Student: How can a nanobody grip a patch of loops and helix where oily side chains lie among polar and charged ones? The target is a high potential iron-sulfur protein from Rhodanobacteraceae.

Target sequence: MRASAAGLPHLSPTDPAAQALGYVEDTAQVDQAKYPNHKPSQDCSNCNFYRGAAGAPWGPCQLFPGKDVNAKGWCSAHATRK

Starting nanobody: QLQLVESGGGLVQAGGSLRLSCTASGSTYFSGWFRQGPGKEREFVASIFWDSGRTYYVDSVKGRFTISRDNAKNTLYLQMNSLKSEDTAVYYCAAAEKDDDAYRLHWGKGTRVTVSS

Tutor: It has to bury oily surface without leaving polar groups short of partners. All structures and binding outcomes here are computed, and none has been checked by experiment. Numbering runs sequentially along each chain, without an antibody scheme. Each mutant is compared with the baseline, the best design so far.

Student: If we swap in Phe30Arg, does the binder hold on any differently?

Tutor: The starting design has no reliable placement on the target, so its residues' contacts are unknown. Yes, this mutant is predicted to lose hold. It cannot be placed either, though the position may prefer a ring to a charge.

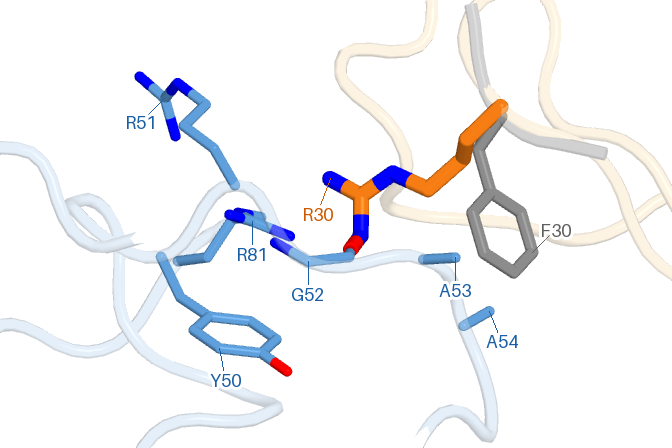
Phe30Arg, with the old binder laid onto the new pose, shows the old side chain in gray, the new in orange and target residues including Tyr50, Arg51 and Arg81 in blue. Each close-up shows one of several predicted models, with close polar atoms joined by dashes; a bond that most other predictions lack is treated as absent in the text.

Student: Does Phe49Ile in the binder damage binding?

Tutor: It doesn't; predicted binding is about the same. With the pose still uncertain, no contacts explain this, and phenylalanine stays.

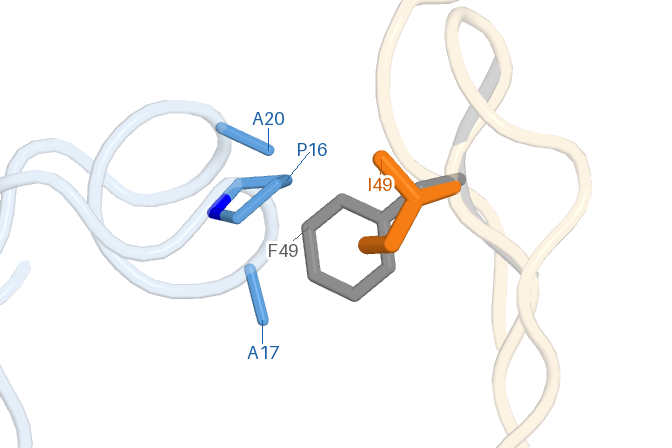
Binder Phe49Ile is overlaid beside target Pro16, Ala17 and Ala20.

Student: Does Ala96Pro leave affinity intact?

Tutor: No, predicted affinity drops. Proline may strain the backbone, but there is no dependable pose to confirm that.

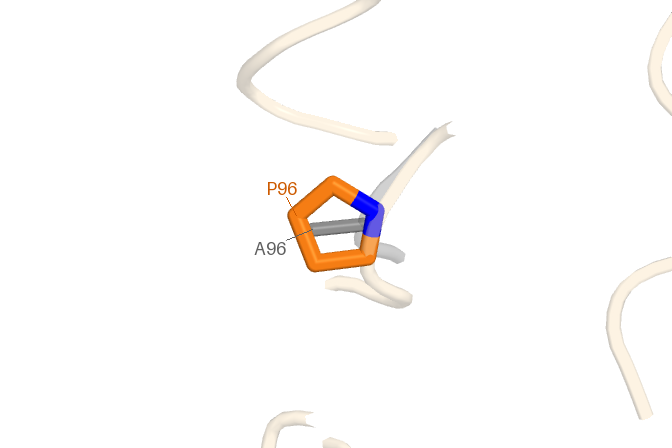
Ala96Pro is overlaid with no target residue close enough to draw.

Student: Does Arg54Ser change the binder's hold?

Tutor: Not really; the prediction is much as before. Removing this charge leaves the placement unresolved, and arginine stays.

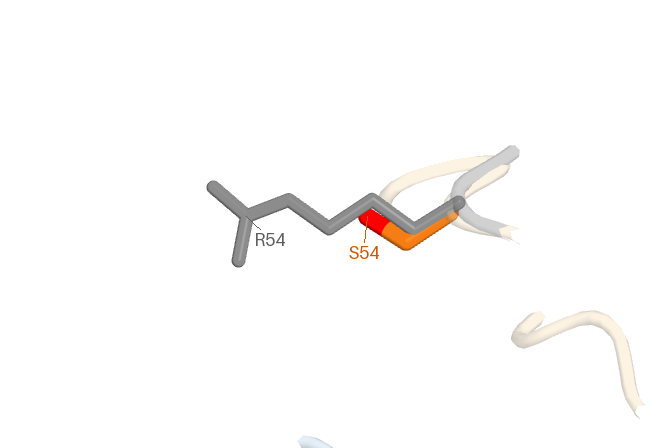
Arg54Ser is overlaid with no target residue within drawing range.

Student: Assess whether Arg104Tyr harms binding.

Tutor: It doesn't; modelled binding is stable. The ring brings no clear docking arrangement and isn't kept.

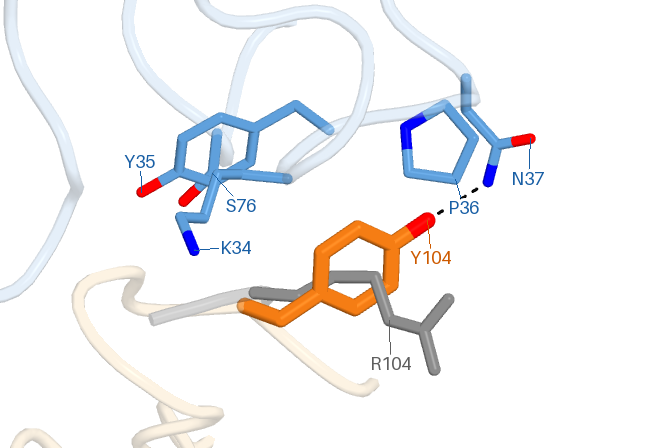
Arg104Tyr is overlaid near target Tyr35, Pro36, Asn37 and Ser76.

Student: Is affinity preserved with Tyr29Phe?

Tutor: Yes, it is predicted to be intact. The hydroxyl seems dispensable in this poorly placed design, but the baseline keeps tyrosine.

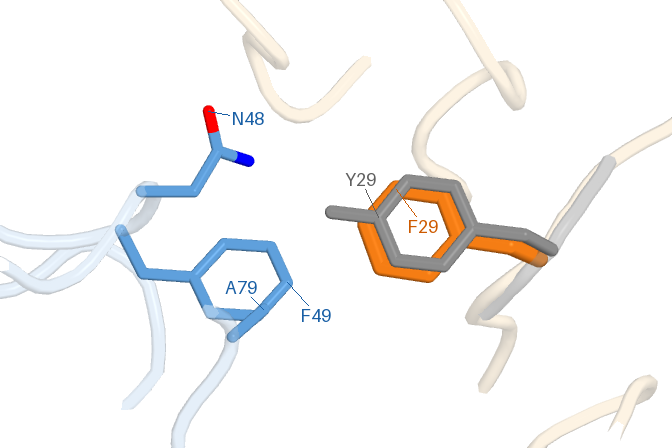
Tyr29Phe appears with target Asn48, Phe49 and Ala79.

Student: With Asp99Trp, does the binder grip differently?

Tutor: Not really; the computed grip is similar. Adding a large ring here doesn't settle the pose, so aspartate remains.

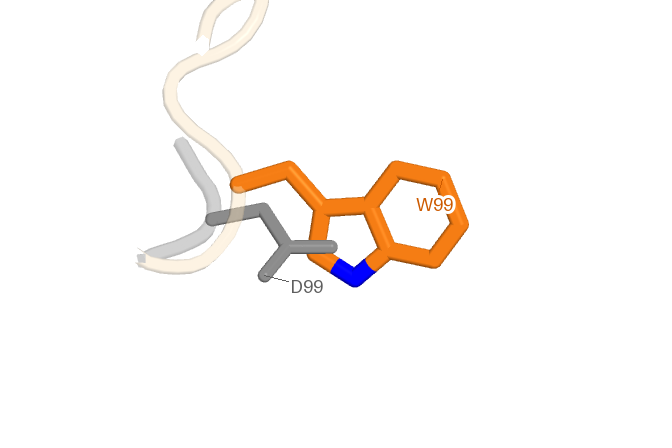
Asp99Trp has no target residue near enough to show.

Student: Does Phe30Val damage binding?

Tutor: It does; predicted binding suffers. Contacts remain unknown, but since both arginine and valine fall short, this position may need size or aromatic shape as well as oiliness.

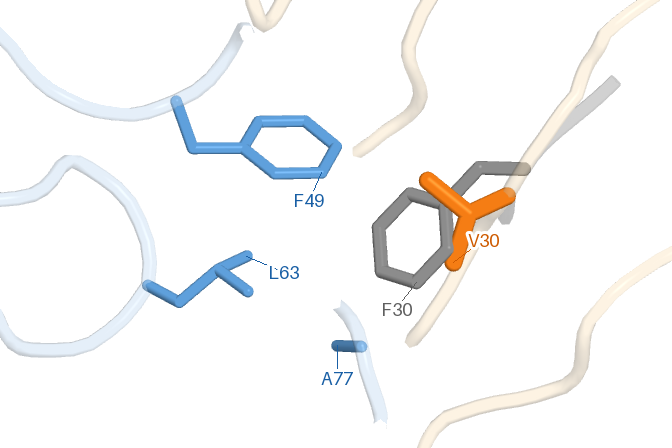
Phe30Val appears with target Phe49, Leu63 and Ala77.

Student: Does Leu105His leave affinity intact?

Tutor: No, computed affinity drops. Histidine is flatter and more polar than leucine, though without a credible pose either explanation is a guess.

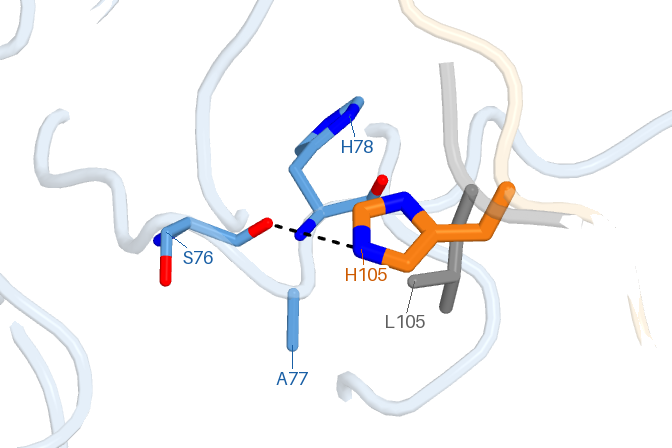
Leu105His is overlaid beside target Ser76, Ala77 and His78.

Student: If we use Leu105Gln, does the hold change?

Tutor: Yes, it is predicted to loosen, again with no settled placement. Two polar replacements faring worse suggests that leucine's hydrophobic character matters.

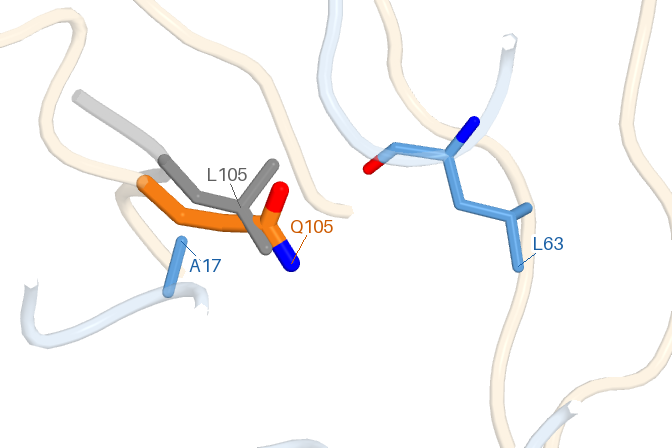
Leu105Gln is overlaid near target Ala17 and Leu63.

Student: Assess whether Tyr103Gly damages binding.

Tutor: It doesn't; predicted binding improves greatly, and this becomes the baseline. The binder now has a credible pose, with Gly103 just grazing target Asn48 and Phe49. So little contact can hardly explain the gain. Perhaps tyrosine obstructs the approach, or glycine lets the loop bend into a better shape.

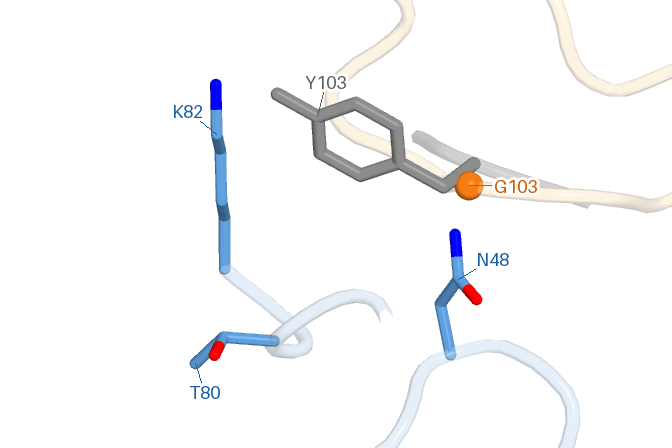
Tyr103Gly appears with target Asn48, Thr80 and Lys82.

Student: Does adding Ala102Asp leave affinity unchanged?

Tutor: Binder Ala102 only brushes target Asn48. With aspartate, predicted affinity actually increases, so the mutation is carried forward. Asp102 makes a backbone hydrogen bond with target Arg51, which may anchor the loop. The opposite charges could also help, although no salt bridge appears between them.

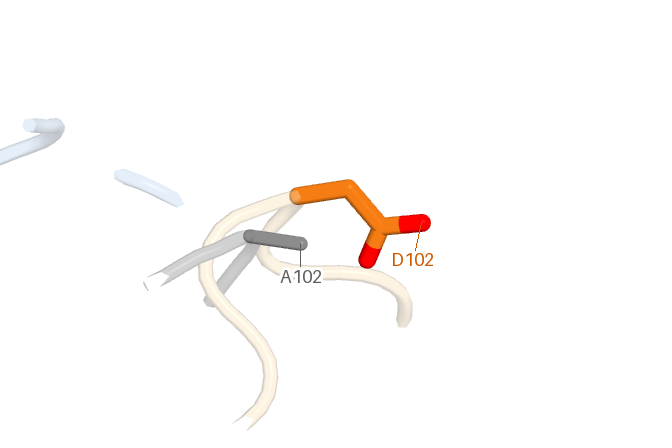
Ala102Asp is shown with no target residue close enough to draw.

Student: If we swap in Phe30Pro, does the binder hold differently?

Tutor: In this baseline, binder Phe30 rests against target Phe49 and Leu63. Yes, the mutant is predicted to lose much of its hold, and its placement becomes uncertain. Proline probably cannot cover that oily patch and may also distort the loop.

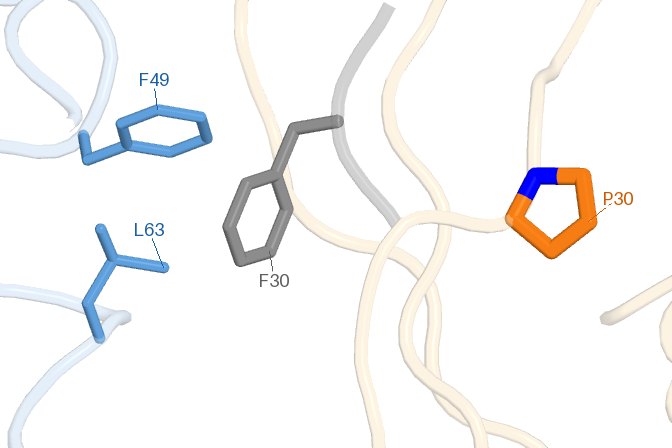
Phe30Pro is laid onto the earlier design's pose beside target Phe49 and Leu63.

Student: Does Tyr29Thr/Asp101Phe harm binding?

Tutor: Binder Tyr29 lies against target Phe49 and Ala79, while Asp101 has no consistent partner. Predicted binding suffers badly, and the pose is no longer reliable. Losing the tyrosine ring is a plausible cause, consistent with phenylalanine being tolerated there earlier, but neither mutation is tested alone.

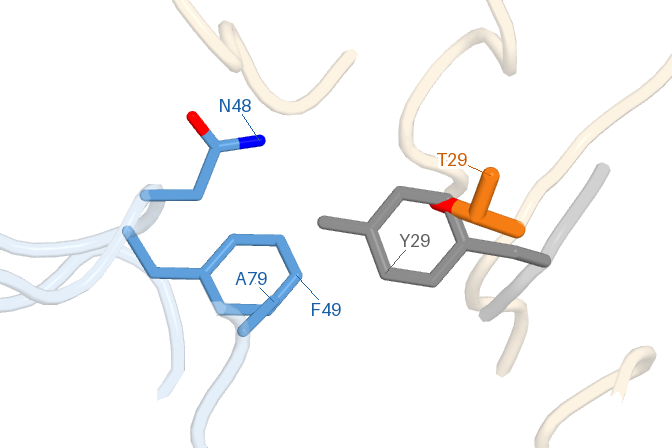
Tyr29Thr appears with target Asn48, Phe49 and Ala79.

Student: Does Trp50Asp/Arg104Leu leave affinity as it is?

Tutor: Binder Trp50 makes no lasting contact, and Arg104 only skims target Arg51 and Gln62. No, predicted affinity rises, and both mutations join the baseline. Asp50 also lacks a steady partner, and Leu104 skims the same pair, so contacts don't explain the gain. Less positive charge near target Arg51 might help, but Arg104Tyr makes little difference in the starting design, and neither mutation can take sole credit.

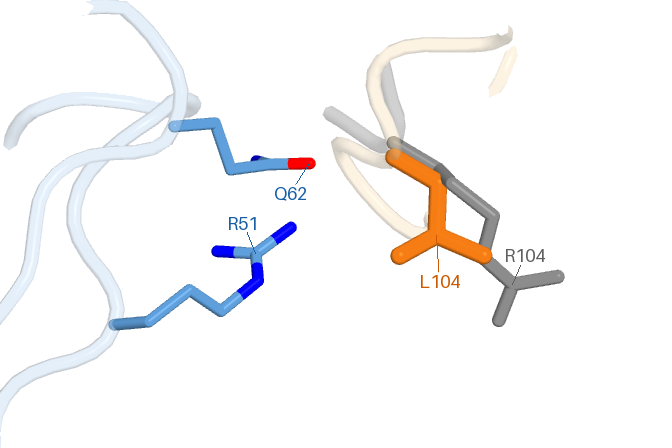
Arg104Leu appears with target Arg51 and Gln62.

Student: With Ala96Leu, does the grip change?

Tutor: Binder Ala96 sits against target Phe49. Yes, the modelled grip weakens sharply, and no trustworthy pose remains. Leucine probably crowds a snug spot. With proline also faring worse, the position seems to suit a small residue with an ordinary backbone.

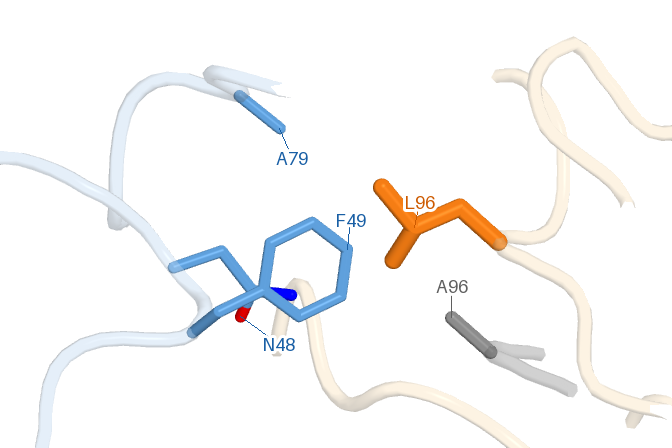
Ala96Leu appears with target Asn48, Phe49 and Ala79.

Student: Assess whether Phe30His/Leu104Ile damages binding.

Tutor: Binder Phe30 now nestles against target Phe49, Leu63 and Ala77, while Leu104 lightly touches target Arg51 and Gln62. Predicted binding suffers severely, and the mutant cannot be placed with confidence. A polar ring on that oily patch is the likelier cause, given the other Phe30 mutants, though isoleucine may contribute.

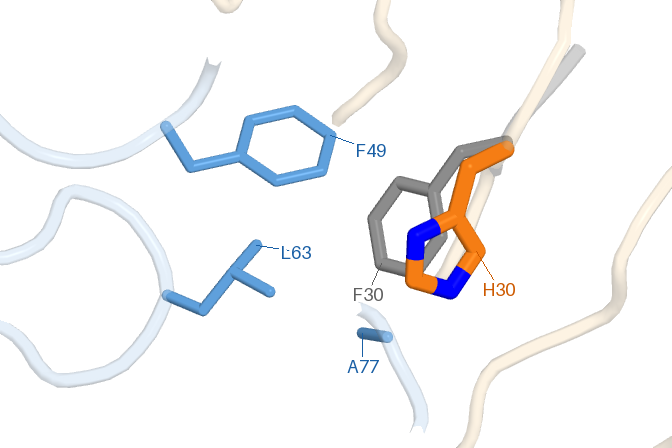
Phe30His is laid onto the earlier design's pose beside target Phe49, Leu63 and Ala77.

Student: Which design ranks highest overall?

Tutor: The one carrying Trp50Asp/Ala102Asp/Tyr103Gly/Arg104Leu. It is predicted to bind far better than the start, with moderate confidence in the modelled interface.

Its sequence is: QLQLVESGGGLVQAGGSLRLSCTASGSTYFSGWFRQGPGKEREFVASIFDDSGRTYYVDSVKGRFTISRDNAKNTLYLQMNSLKSEDTAVYYCAAAEKDDDDGLLHWGKGTRVTVSS

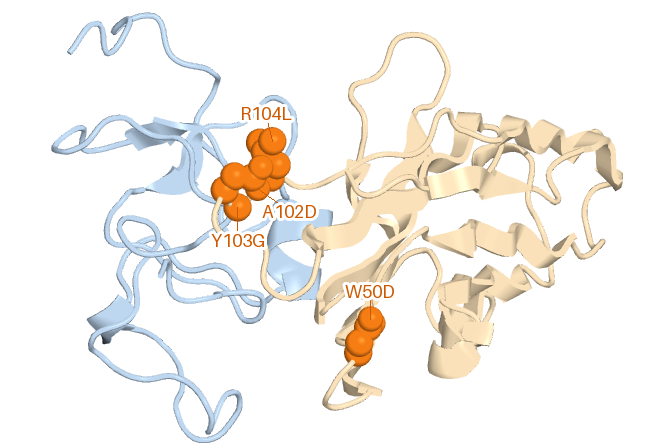
The final complex shows the target in pale blue and the binder in pale orange, with side chains that differ from the start as orange spheres.

Student: So what does this target want from a binder?

Tutor: The predictions favor hydrophobic cover over target Phe49 and Leu63. Binder Phe30 and Leu105 touch both, a small Ala96 fits against target Phe49, and binder Phe34 meets target Leu63. Binder Tyr29 lays its ring against target Phe49 and Ala79 and hydrogen bonds to target Asn48.

They also favor glycine at binder position 103 and aspartate at 102. Backbone hydrogen bonds link binder Asp102 and Gly103 to target Arg51, and binder Gly103 and Leu105 to target Gln62. In the final model, binder Asp101 adds a salt bridge to target Lys82.

Further packing comes from binder Phe44 on target Ala20 and Leu21, Tyr56 on target Leu21 and Ser76, Val58 on target Pro16, and Arg42 on target Pro65, though no mutant tests these. The binder's own Phe49 meets target Ala77.

The predictions argue against replacing binder Phe30 with smaller or polar residues, and against polar side chains at 105, leucine or proline at 96, and tyrosine at 103. They favor rings and leucine over the oily patch, with small residues where the loop draws close.